A loop histidine, which in this protein family coordinates the cobalt of vitamin B12, is the landmark of the site on this target, a bacterial cobalamin-binding protein. The site also takes in several largely hydrophobic loops and a helix with charged side chains. All structures and binding outcomes here come from prediction, and none has been measured.

Target sequence: MGEFGPLTQAVIDGNGKKVLELVSKALGEKATPASILSEHLIPGMIEVGKLMAEGEYFIPEVLKSAKSMNGALEILEPLLAQGGRESAGYVIMGTVDGDIHDIGKNLVCMLLKGSGFEVVDLGVSVPLAKFVEAAKAKDGKIILGLSALITPTLDEMPVVIKAIEEAGLRSRVKIMVGGAPVTKEFAESIKADGTAPDAPSAVTLAKSLLAA

Starting minibinder, 94 residues: SREEKKEKLEELMREFIRLQLEAYEESGEFDEEDLRDFEKYMEAQFEQLIDLAPIGHVDEEDFLRVASQFGPPTDPPFRELFKELREAFKDFQQ

Co-folded model of the target and the binder:
Amino acid sequence: MGEFGPLTQAVIDGNGKKVLELVSKALGEKATPASILSEHLIPGMIEVGKLMAEGEYFIPEVLKSAKSMNGALEILEPLLAQGGRESAGYVIMGTVDGDIHDIGKNLVCMLLKGSGFEVVDLGVSVPLAKFVEAAKAKDGKIILGLSALITPTLDEMPVVIKAIEEAGLRSRVKIMVGGAPVTKEFAESIKADGTAPDAPSAVTLAKSLLAA
Amino acid sequence: SREEKKEKLEELMREFIRLQLEAYEESGEFDEEDLRDFEKYMEAQFEQLIDLAPIGHVDEEDFLRVASQFGPPTDPPFRELFKELREAFKDFQQ
């Protein structure tokens, strides 16, 4: 059966007090921040994503679980930085201008952080210039992730891609696109580097794009 | 009459939000802070759809996609309201 440990279950239930209690207990018992995140917290959010896809969780349940996870991340992220954790890569995430949907993006961000990526989350309704500025601010090969939930805002994705090209950044900036209305055909048509249908697949894609 | 159509749509959206909050409150799984966060989230999402609708880029599928994230649209009290919302949105967008 899909039985979960207490911390994972607390995340699934969105029990923020219990999550913080169990994270603190695990740290006191000398569990590493990385292991708490990868073995207990991330599996909880993966299950939340599955419950949403199956129609068992809706936005209120997902928001409550995400809030509990963010509480844990506030404790763990500084500890991960102190530990000298080797970075899996650098990802800039944002929902395109005019779109304010963030649930899927936030889940992707959480899973990327859990997999060792450095993530800069620009938020929602992100102006074109902010994507370009964020990409310029980081040297080297990076991932730029674009999200949208509604059809009118999909048209911002090629605008961002073009702006990255015009800024001379396209060769080192890999662009992945996502969200319910994003198809593989659309992603190819705008010359994105890839698209993934769910948050775990987005992490796999990000690793793949940086390895190439 | 566009303003009248907008007011009708907004009224139906507020009723939809009210019904969703009542259902989640009755479940006993959400405290007042959770319900307030959810209310704000729903309001922001619907407000964006209304702002985009006159431009003619938001179609009925986009509306249904957004609205269905907030609860099961097939339950009897939500199904009838969902139908009314859909028609009101189409009218406003015209």

At the start, binder Tyr24, Phe30 and Phe38 gather around target Pro60, while binder Glu29 and Glu33 meet target Lys64 and Lys67. The binder's second helix runs past the loop carrying the histidine, target His101, and its third helix reaches from target Thr151 to Ile59. Each trial is compared with the baseline, the best design up to that point.

## Trial 1: positions 62 and 70

Together, p.Asp62Tyr and p.Phe70Leu outperform the starting design in silico by a wide margin, and both enter the baseline. In the third helix, Asp62 touches target Ile150 and hydrogen-bonds to Thr151, whereas Tyr62 lies against target Ile103 and Ala180. Leu70 takes over the phenylalanine's contact with target Ile59. The binder shifts, its Tyr24 gaining a hydrogen bond to target Glu61 as its Tyr41 loses one to Asp102. An aromatic ring may suit the nonpolar patch better than a carboxylate, but neither change is tested alone.

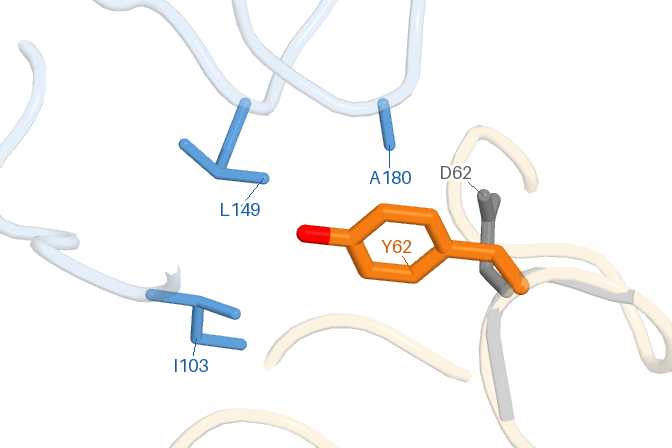
The p.Asp62Tyr change, with the old binder laid onto the new pose, shows the old side chain in gray, the new in orange, and target Ile103, Leu149 and Ala180 in blue. The close-ups each come from a single predicted structure, whose polar contacts are dashed; the text follows the consensus of the predictions, so the two can differ.

## Trial 2: positions 29 and 52

The combination of p.Glu29Lys and p.Leu52Ala is predicted to be damaging and is dropped. The backbone of binder loop residue Glu29 hydrogen-bonds to target Lys64, which Lys29 only grazes, perhaps because like charges repel. In the second helix, Ala52 keeps the leucine's contact with target Leu149 but falls short of His101. This trial cannot tell which loss matters.

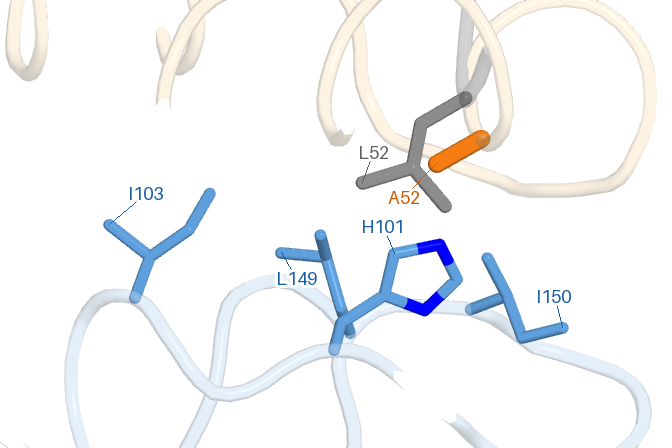
The p.Leu52Ala change is shown with target His101, Ile103, Leu149 and Ile150.

## Trial 3: positions 66 and 72

With p.Val66Thr and p.Pro72Asn, the design is predicted to bind more weakly, so the baseline stands. Val66 in the third helix brushes target Ile103, while Thr66 has no lasting contact. Loop position 72 rests on target Phe58 as either residue. Both replacements are more polar, and losing proline may loosen the loop, so either could be responsible.

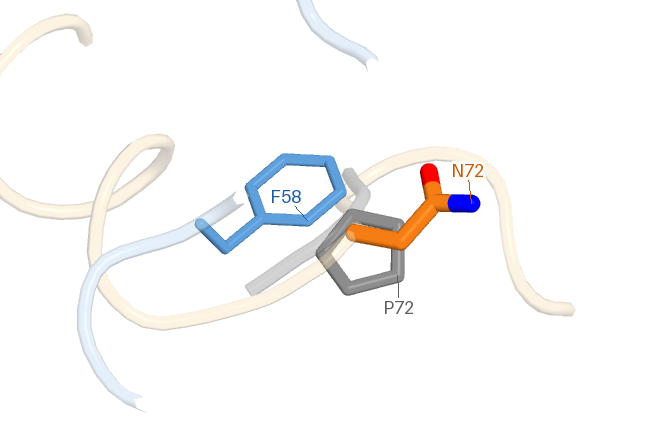
The p.Pro72Asn change appears beside target Phe58.

## Trial 4: position 68

On its own, p.Ser68Val underperforms in silico and is discarded. This third-helix position only skims target Phe58, before and after. The losses lie elsewhere: binder Tyr24 gives up its hydrogen bond to target Glu61, and binder Gln48 and Leu49 no longer pack against Ile103. Valine, which is branched close to the backbone and less at home in helices, may subtly alter how the binder sits.

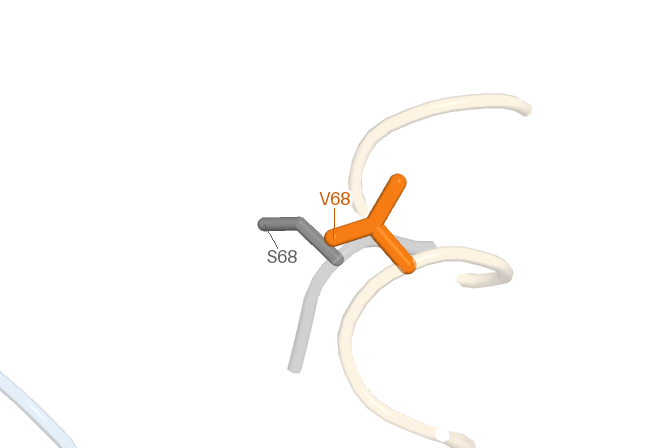
The p.Ser68Val change is shown with no target residue near enough to draw.

## Trial 5: position 45

The change p.Gln45Ala is predicted to be tolerated, with no clear gain, and is not kept. In the baseline pose, Gln45 of the second helix hardly reaches target Ile103, and alanine makes no stable contact. The glutamine side chain appears to contribute little here.

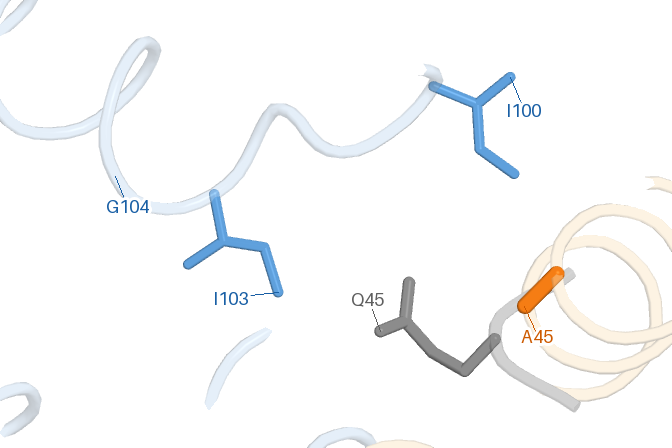
Target Ile100, Ile103 and Gly104 are drawn around p.Gln45Ala.

## Trial 6: positions 38 and 69

Pairing p.Phe38Ile with p.Gln69Leu is predicted to be severely damaging, and the baseline holds. Phe38 in the second helix spans target Ile59, Pro60 and Leu63, but isoleucine reaches only Pro60. In the third helix, Leu69 keeps the backbone hydrogen bond to target Ile59 and loses the glutamine's contact with Met52. The pose moves, breaking binder contacts with target Leu149, Ala180 and the Asp102 backbone. Poorer packing around Ile59 may unsettle the whole interface, though each change's share is unknown.

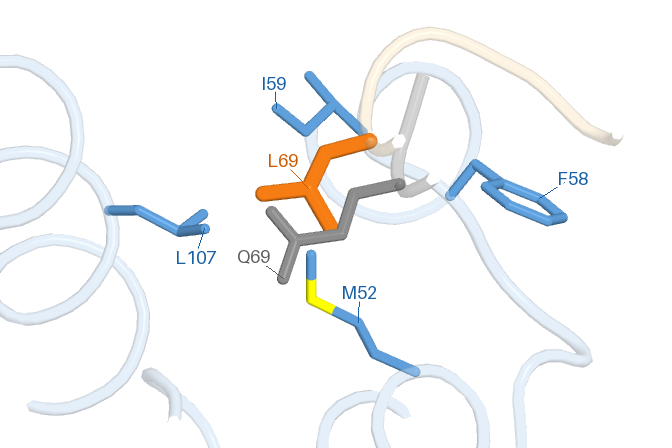
The p.Gln69Leu change is shown with target Met52, Phe58, Ile59 and Leu107.

## Trial 7: positions 34 and 52

A design carrying p.Asp34Glu and p.Leu52Pro underperforms in silico and is set aside. Both lie in the second helix. Glu34 still leans on target Lys64 but lacks the aspartate's salt bridge to Lys67. Pro52 loses the leucine's contacts with target His101 and Leu149 and, having no amide hydrogen, may also distort the helix.

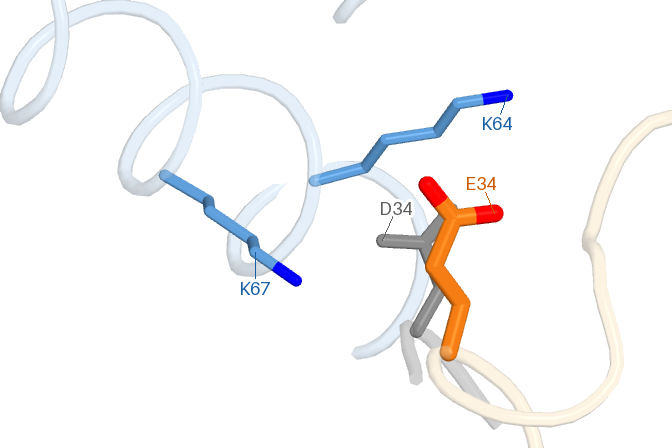
The p.Asp34Glu change appears with target Lys64 and Lys67.

## Trial 8: positions 45 and 48

After p.Gln45Glu and p.Gln48Asn, the binder is predicted to bind more weakly, and neither is retained. From the second helix, Gln48 lies against target His101 and hydrogen-bonds to Asp102 and the Ile103 backbone. Asparagine, one methylene shorter, scarcely reaches Asp102. Lost reach is a plausible cause, although Glu45, now against target Ile103, also brings negative charge toward an acidic loop.

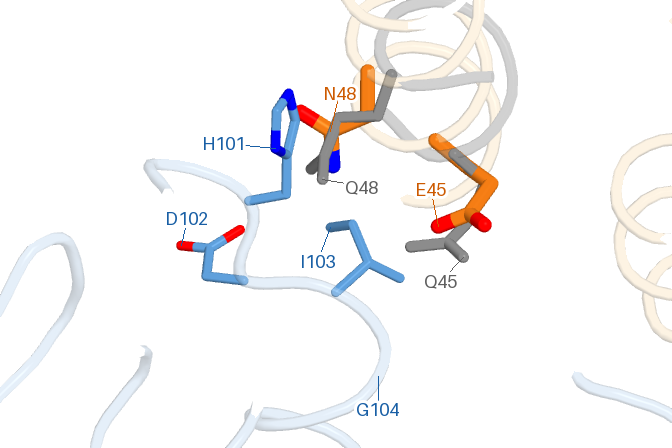
Both p.Gln48Asn and p.Gln45Glu are shown with target His101, Asp102, Ile103 and Gly104.

## Trial 9: positions 27 and 57

Introducing p.Ser27Thr and p.His57Gly is predicted to be neutral, leaving the baseline as it is. Position 27 in the first helix has no persistent target contact in either form. Binder loop residue His57 packs against target Ile150 and hydrogen-bonds to Thr151, while Gly57 only brushes Leu149, Ile150, Ala180 and Pro181. The histidine's contacts therefore seem dispensable.

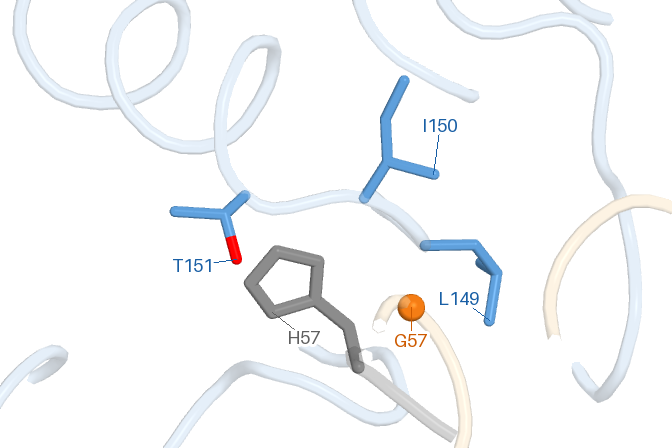
Target Leu149, Ile150 and Thr151 are drawn beside p.His57Gly.

## Trial 10: positions 52 and 68

The pair p.Leu52Ala and p.Ser68Asn is predicted to be advantageous and joins the baseline. Ala52 again keeps target Leu149 and loses His101, and Asn68 is as marginal against target Phe58 as serine. Packing around target Ile103 reorganizes, with binder Tyr41, Ala44 and Gln45 replacing Leu49 and Tyr62. The smaller residue at 52 may let the second helix settle differently, but the credit belongs to the pair. The result also casts suspicion on Lys29 in trial 2.

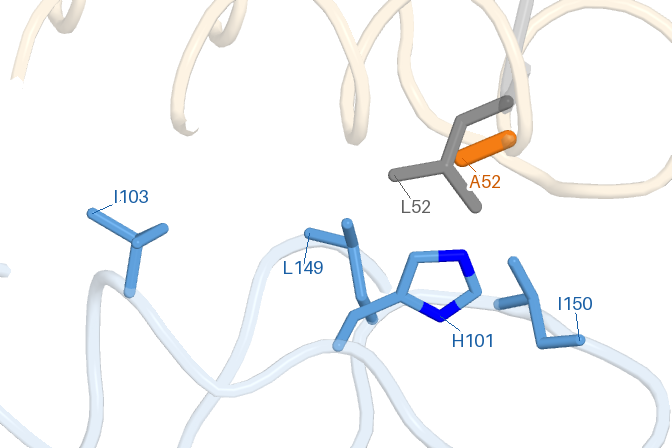
The p.Leu52Ala change appears among target His101, Ile103, Leu149 and Ile150.

## Trial 11: position 69

Alone, p.Gln69Ser underperforms the new baseline in silico, so glutamine stays. Serine preserves the backbone hydrogen bond to target Ile59 but no longer reaches Met52. Leucine loses the same contact in trial 6, which suggests that this position benefits from glutamine's length as well as from its backbone.

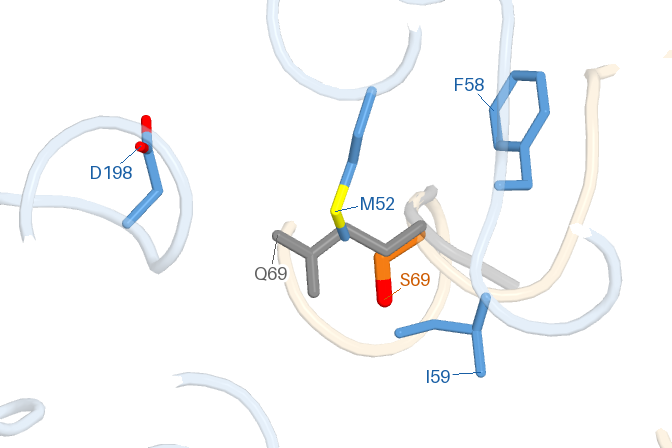
The p.Gln69Ser change is shown with target Met52, Phe58, Ile59 and Asp198.

## Trial 12: positions 29 and 55

Combining p.Glu29Lys with p.Ile55Gln is predicted to be damaging, and both are dropped. Lys29 again forfeits the backbone hydrogen bond to target Lys64. At the end of the second helix, Ile55 sits against target Ile150, which the polar glutamine only grazes. Either loss could contribute.

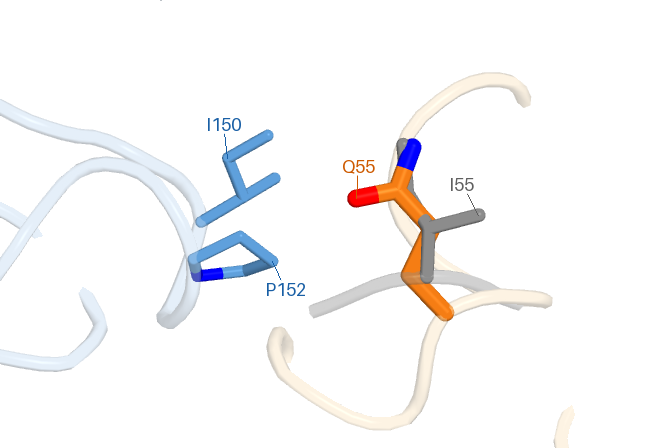
Target Ile150 and Pro152 are drawn next to p.Ile55Gln.

## Trial 13: position 45

On the current baseline, p.Gln45Ala is again predicted to be tolerated without benefit, and is not adopted. This time both glutamine and alanine pack against target Ile103. A methyl group apparently supplies what that contact needs.

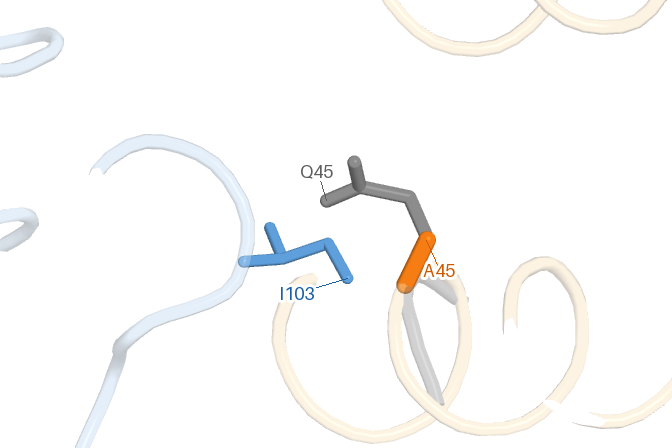
The p.Gln45Ala change appears beside target Ile103.

## Trial 14: position 29

With only p.Glu29Lys, the design is predicted to bind far more weakly, and glutamate remains. Lys29 trades the backbone hydrogen bond to target Lys64 for a salt bridge to target Glu61, while binder Tyr24 loses both its hydrogen bond and its packing with Glu61. Binder Asp34 gains a salt bridge to Lys64. The charge reversal seems to disrupt a polar network that the new ion pairs cannot replace.

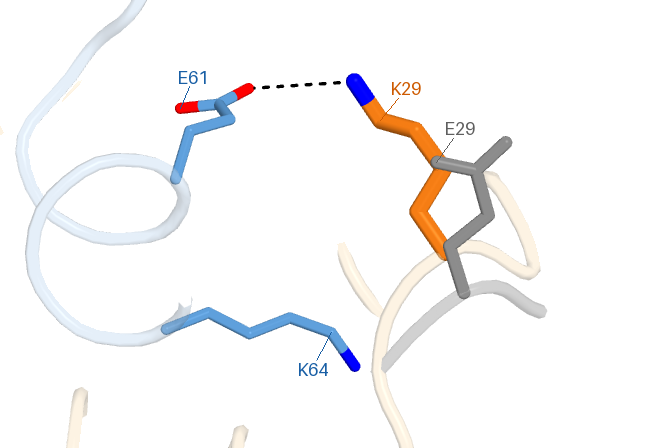
The p.Glu29Lys change is shown with target Glu61 and Lys64.

## Trial 15: positions 29 and 58

Together, p.Glu29Lys and p.Val58Ile underperform heavily in silico and are not carried forward. Lys29 again leaves target Lys64 for Glu61, which binder Tyr24 releases. Binder loop residue Val58 rests on target Leu149, whereas Ile58 finds no steady partner. Lys29 alone produces a similarly large drop, so the isoleucine's effect is unclear.

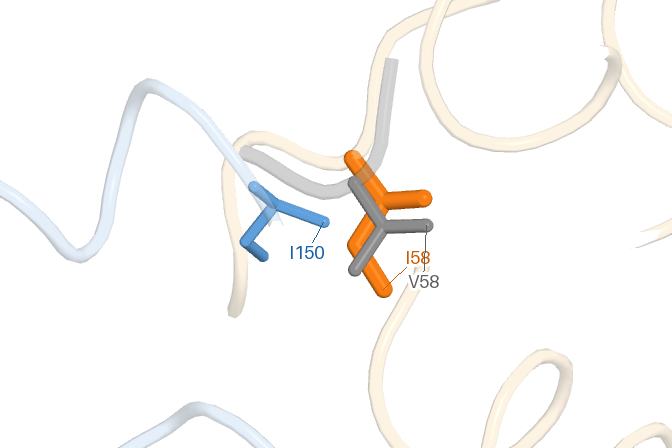
The p.Val58Ile change appears near target Ile150, with the old binder laid onto the new pose.

## Trial 16: position 57

Carrying p.His57Gly alone, the design is predicted to bind more tightly and becomes the baseline. The histidine's contacts with target Thr151 give way to a hydrogen bond from the Gly57 backbone, and binder Gly56 now bonds to both the backbone and the side chain of Thr151. Glycine probably lets the loop draw closer. These bonds are absent in trial 9, where positions 27, 52 and 68 differ, so the benefit seems to depend on context.

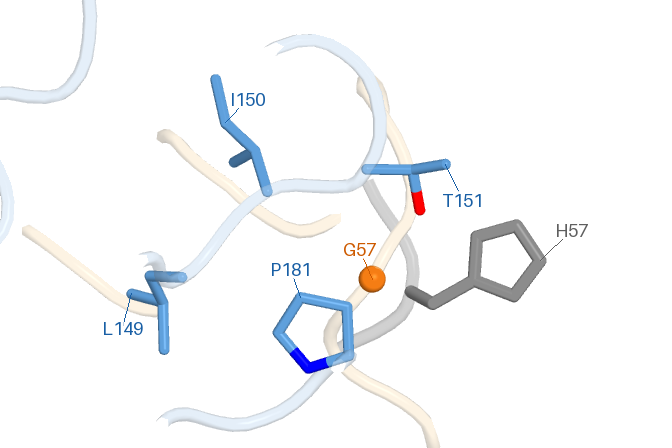
Target Leu149, Ile150, Thr151 and Pro181 are drawn around p.His57Gly.

## Trial 17: positions 33 and 55

The changes p.Glu33Ala and p.Ile55Phe perform about level with the baseline in silico and are not kept. At the start of the second helix, Ala33 gives up the glutamate's salt bridge to target Lys67. Phe55 covers target Ile150 and Pro152 as isoleucine does, though binder Gly56 loses its bond to the Thr151 backbone. Both changes may be mild, or their effects may cancel.

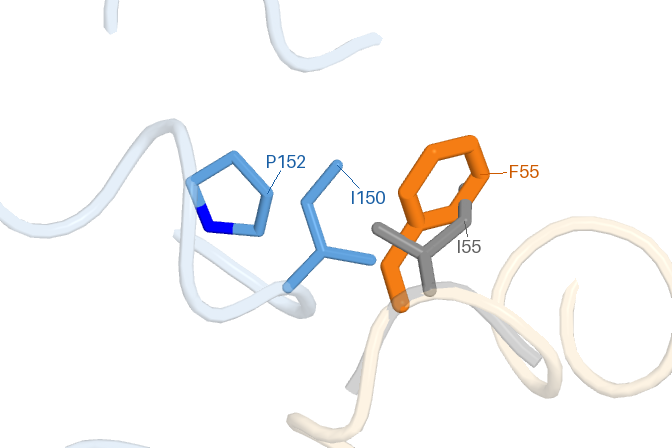
The p.Ile55Phe change is shown with target Ile150 and Pro152.

## The resulting design

The best design comes from trial 16 and far outperforms the start in silico, with a confidently predicted interface. It carries p.Leu52Ala, p.His57Gly, p.Asp62Tyr, p.Ser68Asn and p.Phe70Leu.

Final sequence: SREEKKEKLEELMREFIRLQLEAYEESGEFDEEDLRDFEKYMEAQFEQLIDAAPIGGVDEEYFLRVANQLGPPTDPPFRELFKELREAFKDFQQ

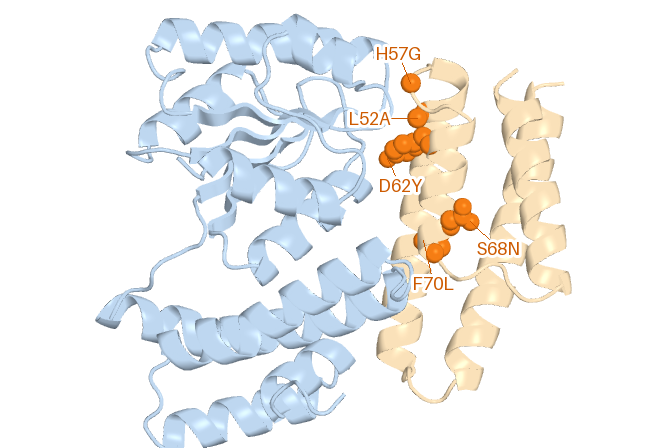
The whole final complex shows the target in pale blue, the binder in pale orange and the side chains that differ from the start as orange spheres.

The predictions favor a binder that covers the target's hydrophobic patches and hydrogen-bonds to the loop backbones beside them. Around target Ile59 and Pro60, that means aromatic side chains at binder positions 24, 30, 38 and 41, supported by Leu70. Binder positions 48 and 69 appear to need the reach of glutamine, the first for the target's His101 loop and the second for Met52. Along target Leu149 to Pro152, the favored arrangement has a small Ala52, a hydrophobic residue at 55, glycines at 56 and 57, and an aromatic Tyr62, although only Gly57 shows a benefit in isolation. Binder position 45 accepts alanine.

The clearest thing to avoid is lysine at binder position 29, where glutamate is favored opposite target Lys64. The predictions also disfavor valine at 68 and serine at 69. On the weaker evidence of paired changes, they argue against shortening Gln48, replacing the ring of Phe38, putting proline at 52, or making positions 55, 66 and 72 polar.